Antibody Fv design against ribosomal protein L17

The starting design was an antibody Fv set against 50S ribosomal protein L17 of Mycoplasma suis, covering parts of its helices, strands and loops. All structures and binding effects described here were computed, and none was measured.

Target: MSYQPRRPLDSARKRMVTRQQCSDLISYGQITTRLSFARTTQRYFEKLITLSKTNDLVSKRKAYSIVLRTSKHTRQELVQKLFEELGKKYQNRKGGYTRLLKTPKGFLVQLV

Starting design: VH: QVQLQQPGSELVRPGASVKLSCKASGYDLTKDYAHWVKQRPGQGLEWIGNILTKYDVPNYNEKFKRKATLTVDTSSNTAYMELSSLTSEDSAVYFCTVDEMMYWGQGTSVTVSS VL: DVVMTQTPLSLPVSLGDQASISCRSSQSIESSFLGTSLHWYLQKPGQSPKLLIYKLSNRASGVPDRFSGSGSGTDFTLKISRVEAEDLGVYFCSQSSDFSATFGGGTKLEIK

Co-folded model of the target and the binder:
């Protein structure tokens, strides 16, 4: 009996998944996903945290263009949390804002 | 309105396990963490842990890491807690609570008796 | 871990009195994002805790305006301006984060 392999996601769909996972990281502090998304989400999230360290209008507009709503938070609330909580928390940290753990359910990405 | 349905009571033997349920209606469990809280008779509230239901990721109070296992079935909108290796110290009321602990179930009274 | 210390353990009152219950955290729980995650509950015998005040000072739906919450830093207060018979029971404070929560030890409000 043959299995059909998973179809690769196109770049637009992968970008939307990555944006949602970064938004869920802001909202909930952790996610689970498969390895390929986990690494991409980590890299993109690093850029979001770096952006959040500069508290100006240009950086906030950029964040609004990336962040999506979650079931818990609006886009505005998440951008506010990104700049007022996470950016301050990580102000003196250079990279490594998440850790990656393998679990039975997939790969866990957590804020440090 | 938001309701969390829990069984009223469970009578269990020492050394056994019990799986407690918390069925939500009027609230989608995938919105946020679901929490579990222990209360022994005449005592305060102890946080056992929570579960990020969207991603099925549990977090535990260290005291309960070896006692409790938290799971969720999103298709039935139900959270579960399994308590293992039961002793008399586990006899308590167990609450589920959601939406930043705004809504509480009525609690399940677990009695561990020989 | 954040320890929540509640005083007094018992608060005898006459109906119509003002009551004041204190809750102190072992470390600052103040946050600029969406307010301070400190909550107050009333529990009556044989019942689940009922939310009174969420995020420091917001009254839950259906809670009378005689209940108020305040505080900052590590010191928080629940006030009841005129105690009624329905207000008797055990009051708890709590704090929460994505990864943990803790409760105060409780204050029994009772008729002297």
């Amino acid at each position: 009996m043959s299995y059909q392999p998973r179809r690769p996601l196109d770049s637009a769909r992968k970008r939307m998944v990555t944006r949602q996972q970064c938004s869920d990281l802001i909202s909930y502090g952790q996610i689970t996903t498969r390895l390929s998304f986990a690494r991409t989400t980590q890299r993109y999230f690093e850029k979001l945290i770096t952006l959040s360290k500069t508290n100006d209008l240009v950086s906030k507009r950029k964040a609004y263009s990336i962040v999506l709503r979650t079931s818990k938070h609006t886009r505005q609330e998440l951008v506010q949390k990104l700049f007022e909580e996470l950016g301050k928390k990580y102000q003196n940290r250079k990279g490594g804002y998440t850790r990656l753990l393998k679990t039975p359910k997939g790969f866990l990405v957590q804020l440090v | 309105q938001v309701q969390l349905q829990q069984p009223g009571s469970e009578l269990v033997r020492p050394g056994a396990s019990v799986k407690l349920s918390c069925k939500a209606s009027g609230y989608d469990l995938t919105k946020d963490y679901a929490h579990w809280v222990k209360q022994r008779p005449g005592q305060g509230l102890e946080w056992i842990g929570n579960i990020l239901t969207k991603y099925d990721v549990p977090n535990y109070n260290e005291k309960f890491k070896r006692k409790a296992t938290l799971t969720v079935d999103t298709s039935s909108n139900t959270a579960y807690m399994e308590l293992s290796s039961l002793t008399s110290e586990d006899s308590a009321v167990y609450f589920c609570t959601v939406d930043e602990m705004m809504y509480w179930g009525q609690g399940t009274s677990v009695t561990v008796s020989s | 871990d954040v320890v929540m210390t509640q005083t007094p353990l018992s608060l005898p009152v006459s109906l119509g009195d003002q009551a004041s219950i204190s809750c102190r955290s072992s470390q600052s729980i103040e946050s600029s994002f969406l307010g301070t995650s400190l909550h107050w509950y009333l529990q009556k015998p044989g019942q689940s805790p009922k939310l009174l005040i969420y995020k420091l000072s917001n009254r839950a739906s259906g809670v009378p305006d005689r209940f108020s919450g305040s505080g900052s830093g590590t010191d928080f207060t629940l006030k009841i301006s005129r105690v009624e018979a329905e207000d008797l029971g055990v009051y708890f404070c709590s704090q929460s984060s994505d990864f943990s929560a803790t409760f105060g030890g409780g204050t029994k409000l009772e008729i002297k």

Binder residues carry H: or L: for the heavy or light chain and are numbered sequentially along each; unprefixed residues are the target's. CDR-H1 lay against Tyr28 and Lys72, while CDR-H2 reached from helical Asp24 across the strand bearing Gln30, Ile31 and Thr32. CDR-H3 also met Lys72. CDR-L1 rested on the helix carrying Glu77, Gln80 and Lys81, and CDR-L3 on Gly29 and Gln30. Each round modified the best design so far, the parent sequence, and was compared with it.

Round 1. H:p.Asp32Tyr replaced a salt-bridge partner of Lys72, and L:p.Phe33Met replaced a ring lying on Glu77, Gln80 and Lys81. Bearing these replacements, the binder was predicted to bind much less strongly. No reliable pose emerged, and the pair was dropped. Either the lost charge or the lost ring could have been responsible.

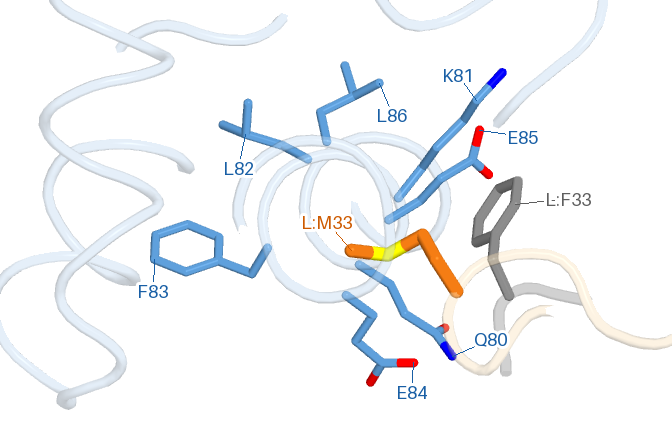
L:p.Phe33Met superposed on the parent pose near Gln80, Lys81 and Glu85, with the old side chain gray, the new one orange and target residues blue. Here and below, any dashes link polar atoms that lie close in one sampled model; the description keeps to bonds found in a majority of the models.

Round 2. H:p.Met102Leu changed a residue without persistent target contact, and L:p.Asp98Lys one that grazed Ser27, Tyr28, Gly29 and Lys81. The modelled interaction suffered badly. The variant could not be placed with confidence and was discarded. A positive charge near Lys81 may have been unwelcome, though the two effects could not be separated.

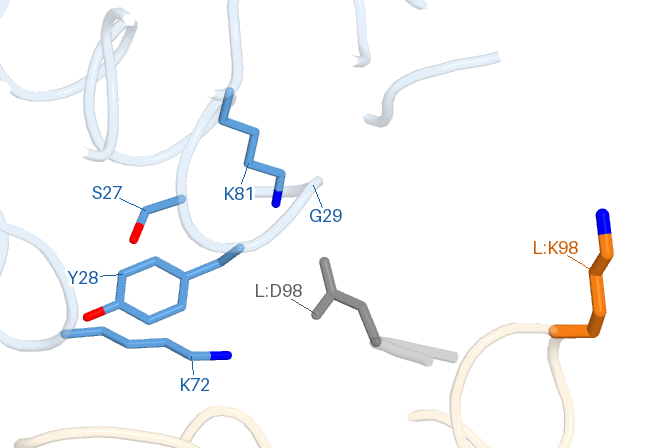
L:p.Asp98Lys overlaid on the parent pose, with Tyr28, Lys72 and Lys81.

Round 3. H:p.Glu100Asp shortened a CDR-H3 side chain that packed against Lys72 and formed a salt bridge with it. The computed outcome was a gain in binding, and this became the parent sequence. H:Asp100 made no lasting target contact, so the contacts did not explain the gain. Perhaps H:Asp32 was partner enough for Lys72.

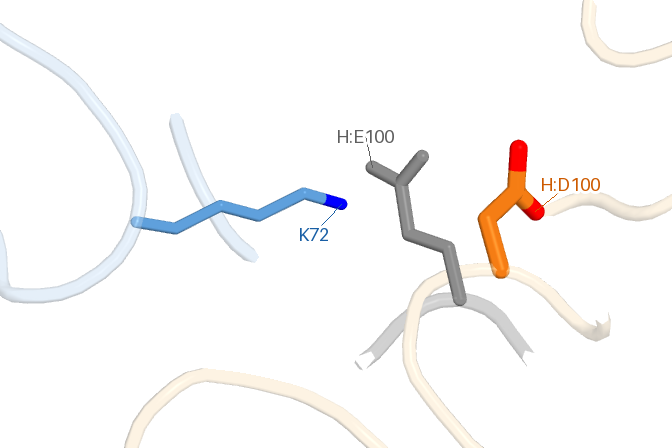
H:p.Glu100Asp and target Lys72.

Round 4. H:p.Tyr33Trp enlarged a ring that lay on Tyr28 and hydrogen-bonded to both the Tyr28 backbone and Gln30. With this replacement, the binder was expected to bind far less strongly, and the parent stood. The indole rested on Gln30 but made neither hydrogen bond, which was the likeliest cost. H:Lys31 also stopped packing on Lys72, and L:Asp98 came near the like-charged Glu85.

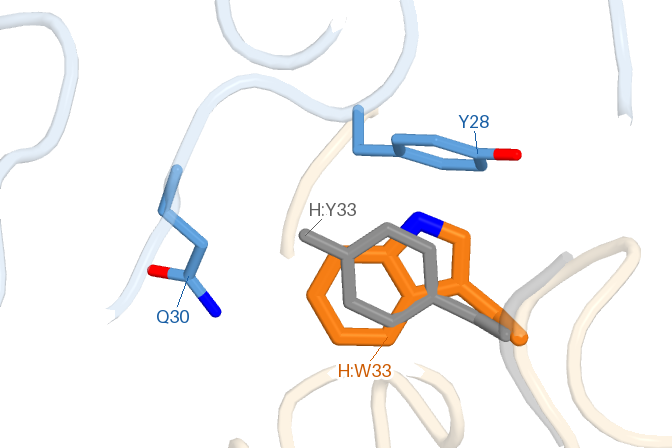
H:p.Tyr33Trp with Tyr28 and Gln30.

Round 5. L:p.Phe33Glu put an acid in place of the ring on Glu77, Gln80 and Lys81, while L:p.Asp98Gly removed a side chain then resting on Tyr28. The predicted interaction suffered severely. There was no dependable pose, and neither replacement was kept. A carboxylate might have been repelled by this glutamate-rich helix, or glycine might have loosened CDR-L3.

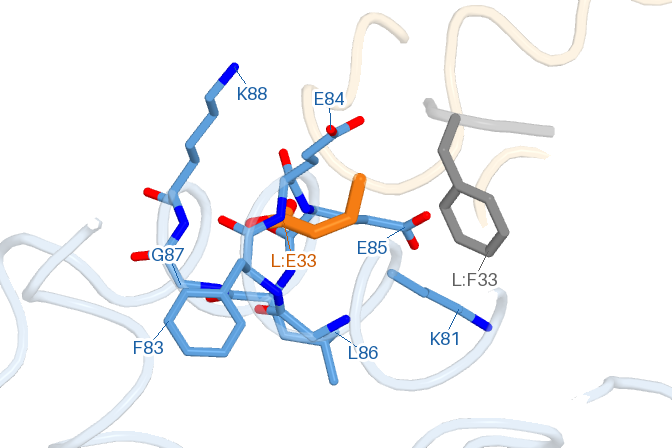
L:p.Phe33Glu on the parent pose, near Lys81, Glu84, Glu85 and Lys88.

Round 6. H:p.Tyr33Arg exchanged the tyrosine that contacted Tyr28 and Gln30 for a long, basic side chain. The outcome was a predicted gain in binding, and the replacement was carried forward. Arginine gave up the packing on Tyr28 but kept both hydrogen bonds, suggesting that these mattered more than an aromatic ring. H:Lys31 lost its packing on Lys72 here too, so that loss was unlikely to explain the tryptophan result.

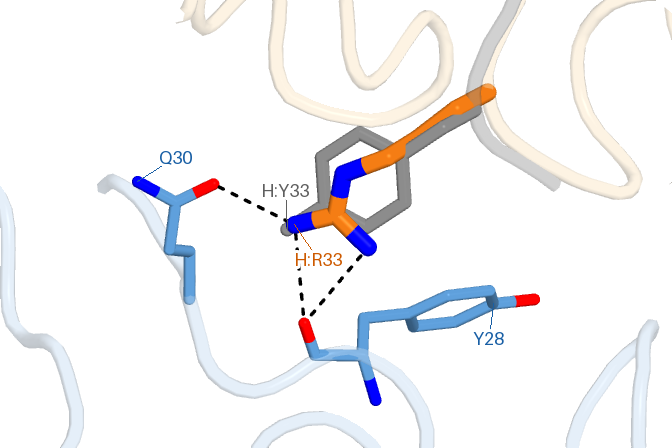
H:p.Tyr33Arg with Tyr28 and Gln30.

Round 7. L:p.Leu34Phe enlarged a CDR-L1 residue that leaned on Glu77. Bearing it, the binder was modelled to bind with about the same strength, and the parent was retained. The new ring covered His73, Glu77 and Lys81, while neighbouring L:Phe33 left His73 and Glu77 to pack on Glu84 and make a backbone hydrogen bond to Glu85. The loop seemed merely to have redistributed its contacts.

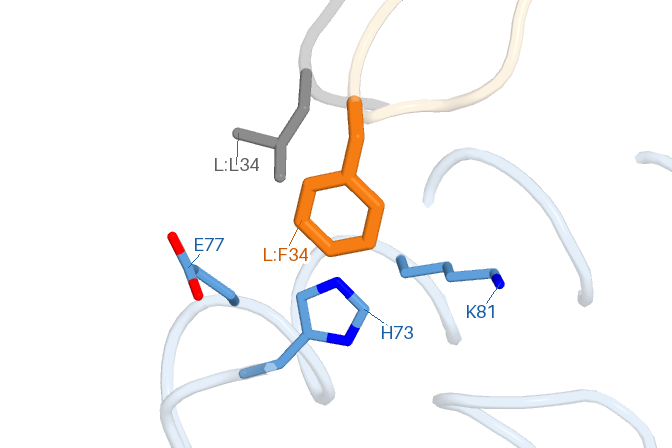
L:p.Leu34Phe with His73, Glu77 and Lys81.

Round 8. L:p.Ser32Glu replaced a small residue that only brushed Gln80, Glu84 and Glu85. The computed interaction suffered greatly. No convincing pose was found, and the serine stayed. Repulsion between the added carboxylate and the two glutamates was a plausible cause.

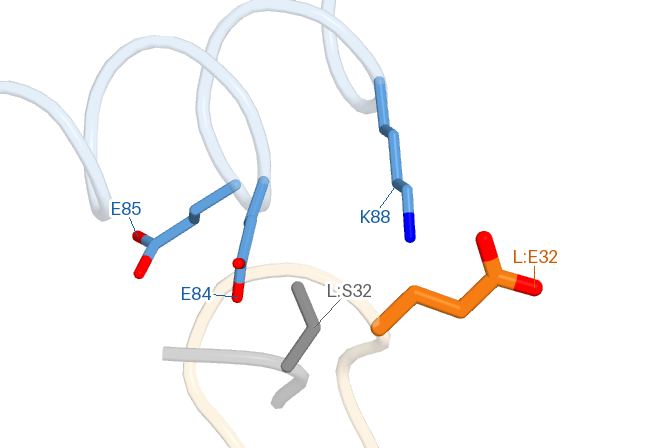
L:p.Ser32Glu superposed on the parent pose, with Glu84, Glu85 and Lys88.

Round 9. H:p.Asp32Ser removed the acid paired with Lys72, and L:p.Asp98Leu changed a residue at the fringe of Tyr28, Gly29 and Lys81. The expected outcome was a large loss of binding. The pose was uncertain and the pair was set aside. Losing the salt bridge would fit both this round and round 1, but neither aspartate had been replaced alone.

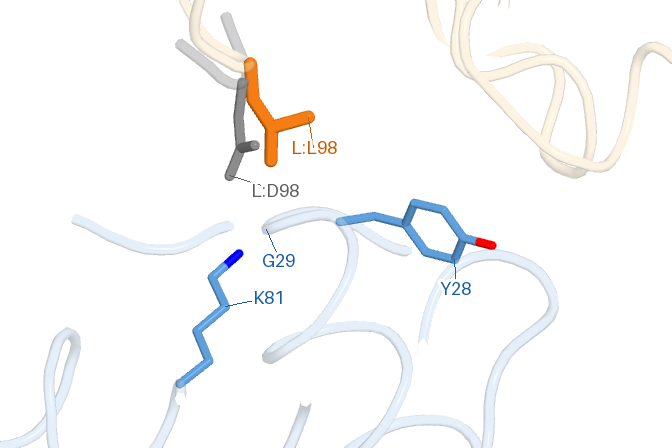
L:p.Asp98Leu overlaid on the parent pose, with Tyr28, Gly29 and Lys81.

Round 10. H:p.Tyr55Leu replaced a ring that packed on Asp24, Ile31 and Thr32; this tyrosine also hydrogen-bonded to Asp24 and, through its backbone, to Thr32. So altered, the binder was predicted to bind much more weakly. It had no trustworthy pose and was not kept. Leucine lacks both the hydroxyl and the flat ring, and probably could not bridge helix and strand as tyrosine had.

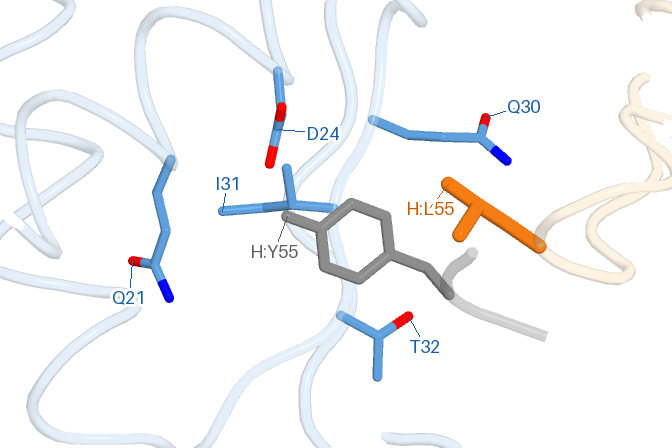
H:p.Tyr55Leu with Asp24, Ile31 and Thr32.

Round 11. H:p.Thr53Val changed a residue with no regular target contact, and H:p.Asp56Val removed a salt bridge and packing with Lys105. The modelled interaction benefited, and both entered the parent sequence. Neither valine held a contact with the target, and L:Phe33 lost its packing on His73 and Lys81. The contacts offered no explanation; an effect on the shape of CDR-H2 was conceivable, but neither replacement could be credited alone.

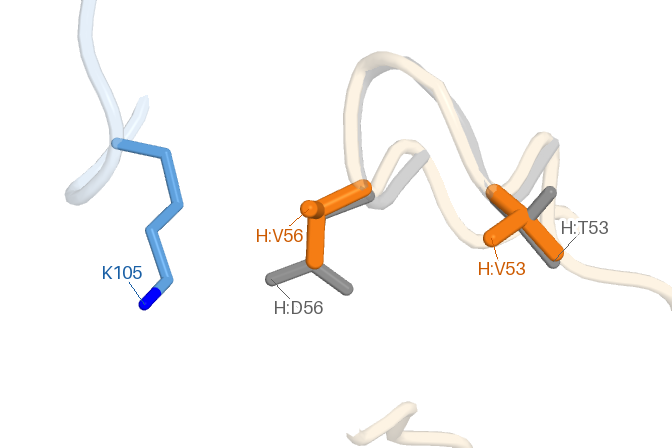
H:p.Asp56Val and H:p.Thr53Val, with Lys105.

Round 12. H:p.Leu52Tyr put an aromatic ring where leucine nestled against Tyr28 and Gln30. The predicted outcome was a steep loss of binding. No reliable pose was obtained, and leucine remained. The space was probably too tight for a longer, more rigid side chain.

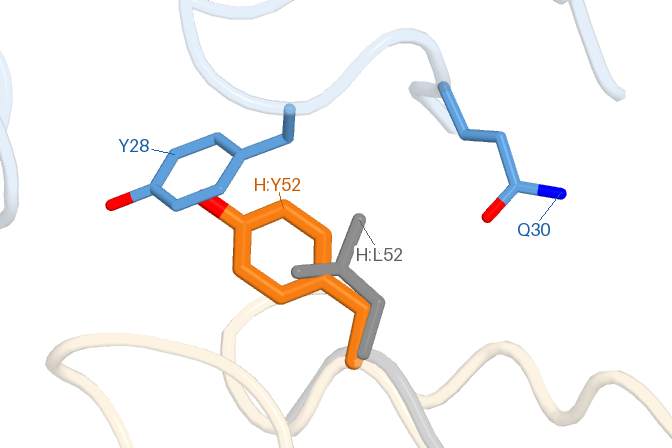
H:p.Leu52Tyr on the parent pose, with Tyr28 and Gln30.

Round 13. H:p.Lys54Ser shortened and neutralized the salt-bridge partner of Asp24. Carrying serine, the binder was computed to bind far less strongly, and the parent stood. The serine made no sustained contact, and L:Phe33 regaining Lys81 did not compensate. Unlike the bridges given up in rounds 3 and 11, this one appeared important.

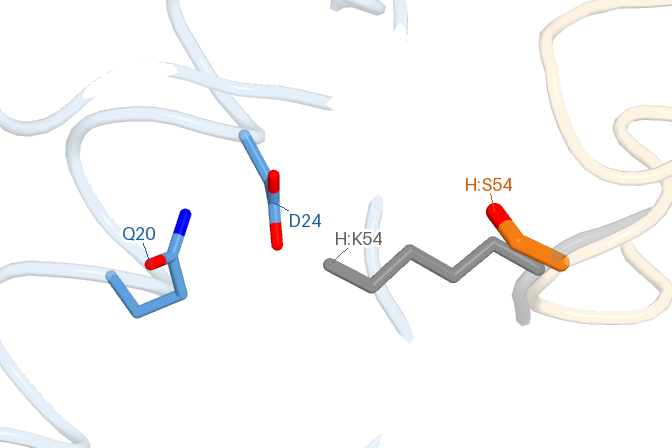
H:p.Lys54Ser with Gln20 and Asp24.

Round 14. H:p.Thr30Lys lengthened a residue that scarcely reached Tyr28 and Ser71. The predicted interaction was essentially unaffected, and the replacement was not adopted. Lysine only skimmed the same two residues, while L:Phe33 picked up Lys81. The position was probably too peripheral to matter much.

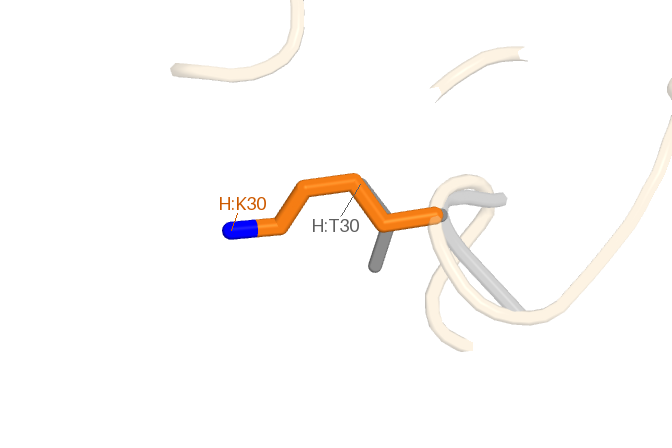
H:p.Thr30Lys, with no target residue near enough to be drawn.

Round 15. L:p.Phe99Glu replaced the CDR-L3 ring lying over Gly29 and Gln30. The modelled outcome was a large loss of binding, so phenylalanine stayed. Glutamate still touched Gln30 but left Gly29. Glycine exposes its backbone, which a flat, nonpolar ring presumably covered better than a carboxylate could.

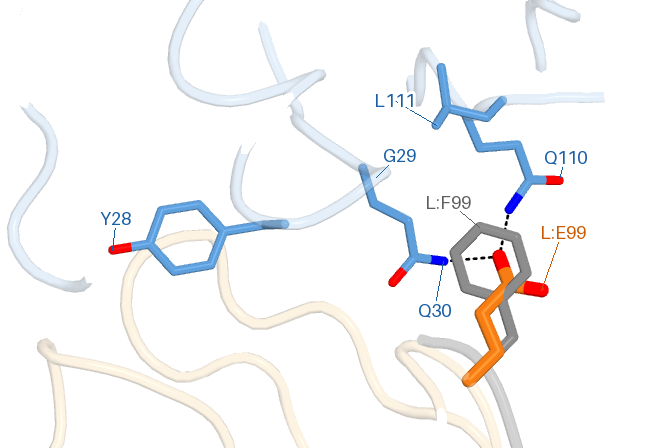
L:p.Phe99Glu with Tyr28, Gly29 and Gln30.

Round 16. H:p.Leu52Arg changed the leucine against Tyr28 and Gln30, and H:p.Tyr55Val the tyrosine spanning Asp24, Ile31 and Thr32. Bearing both, the binder was expected to bind much less strongly. Its pose could not be established, and the parent was kept. Each position had already proved sensitive alone, so either replacement might have sufficed.

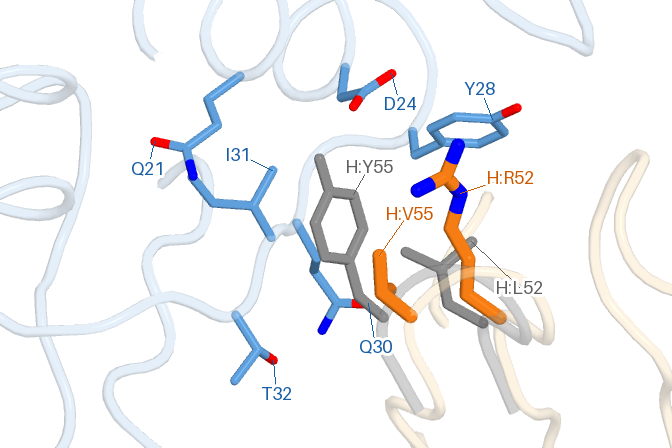
H:p.Tyr55Val and H:p.Leu52Arg superposed on the parent pose, with Asp24, Tyr28, Gln30, Ile31 and Thr32.

The best design was therefore that of round 11, carrying H:p.Tyr33Arg, H:p.Thr53Val, H:p.Asp56Val and H:p.Glu100Asp. Its interface was modelled with confidence, and its predicted binding was far better than at the start.

Final design: VH: QVQLQQPGSELVRPGASVKLSCKASGYDLTKDRAHWVKQRPGQGLEWIGNILVKYVVPNYNEKFKRKATLTVDTSSNTAYMELSSLTSEDSAVYFCTVDDMMYWGQGTSVTVSS VL: DVVMTQTPLSLPVSLGDQASISCRSSQSIESSFLGTSLHWYLQKPGQSPKLLIYKLSNRASGVPDRFSGSGSGTDFTLKISRVEAEDLGVYFCSQSSDFSATFGGGTKLEIK

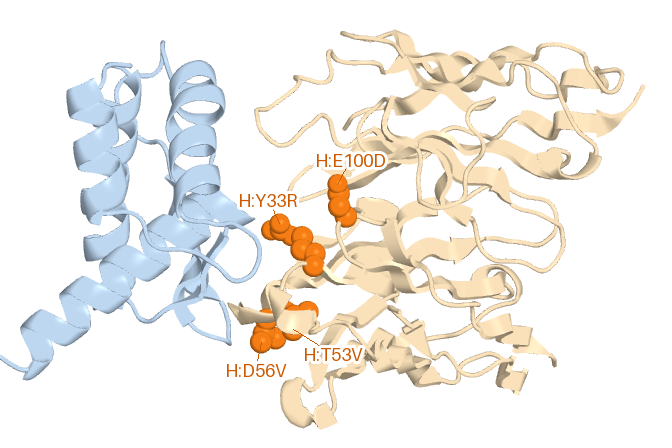
The whole final complex, with the target pale blue, the binder pale orange and side chains differing from the start as orange spheres.

On this target, the predictions favored an interface centred on Asp24 and the stretch from Tyr28 to Thr32. Asp24 was best served by a long basic side chain at H:54 and a hydrogen-bonding aromatic ring at H:55. The Tyr28 backbone and Gln30 called for hydrogen bonds from H:33, where arginine did best, with a compact leucine at H:52 and a nonpolar ring at L:99 over Gly29. Keeping H:Asp32 opposite Lys72, along with L:Phe33 and L:Asp98, looked prudent, although these were changed only in pairs. The salt bridges from H:100 and H:56 appeared dispensable. The predictions argued against bulkier rings at H:33 and H:52, an acid at L:32 or L:99, and trimming the side chains that held Asp24.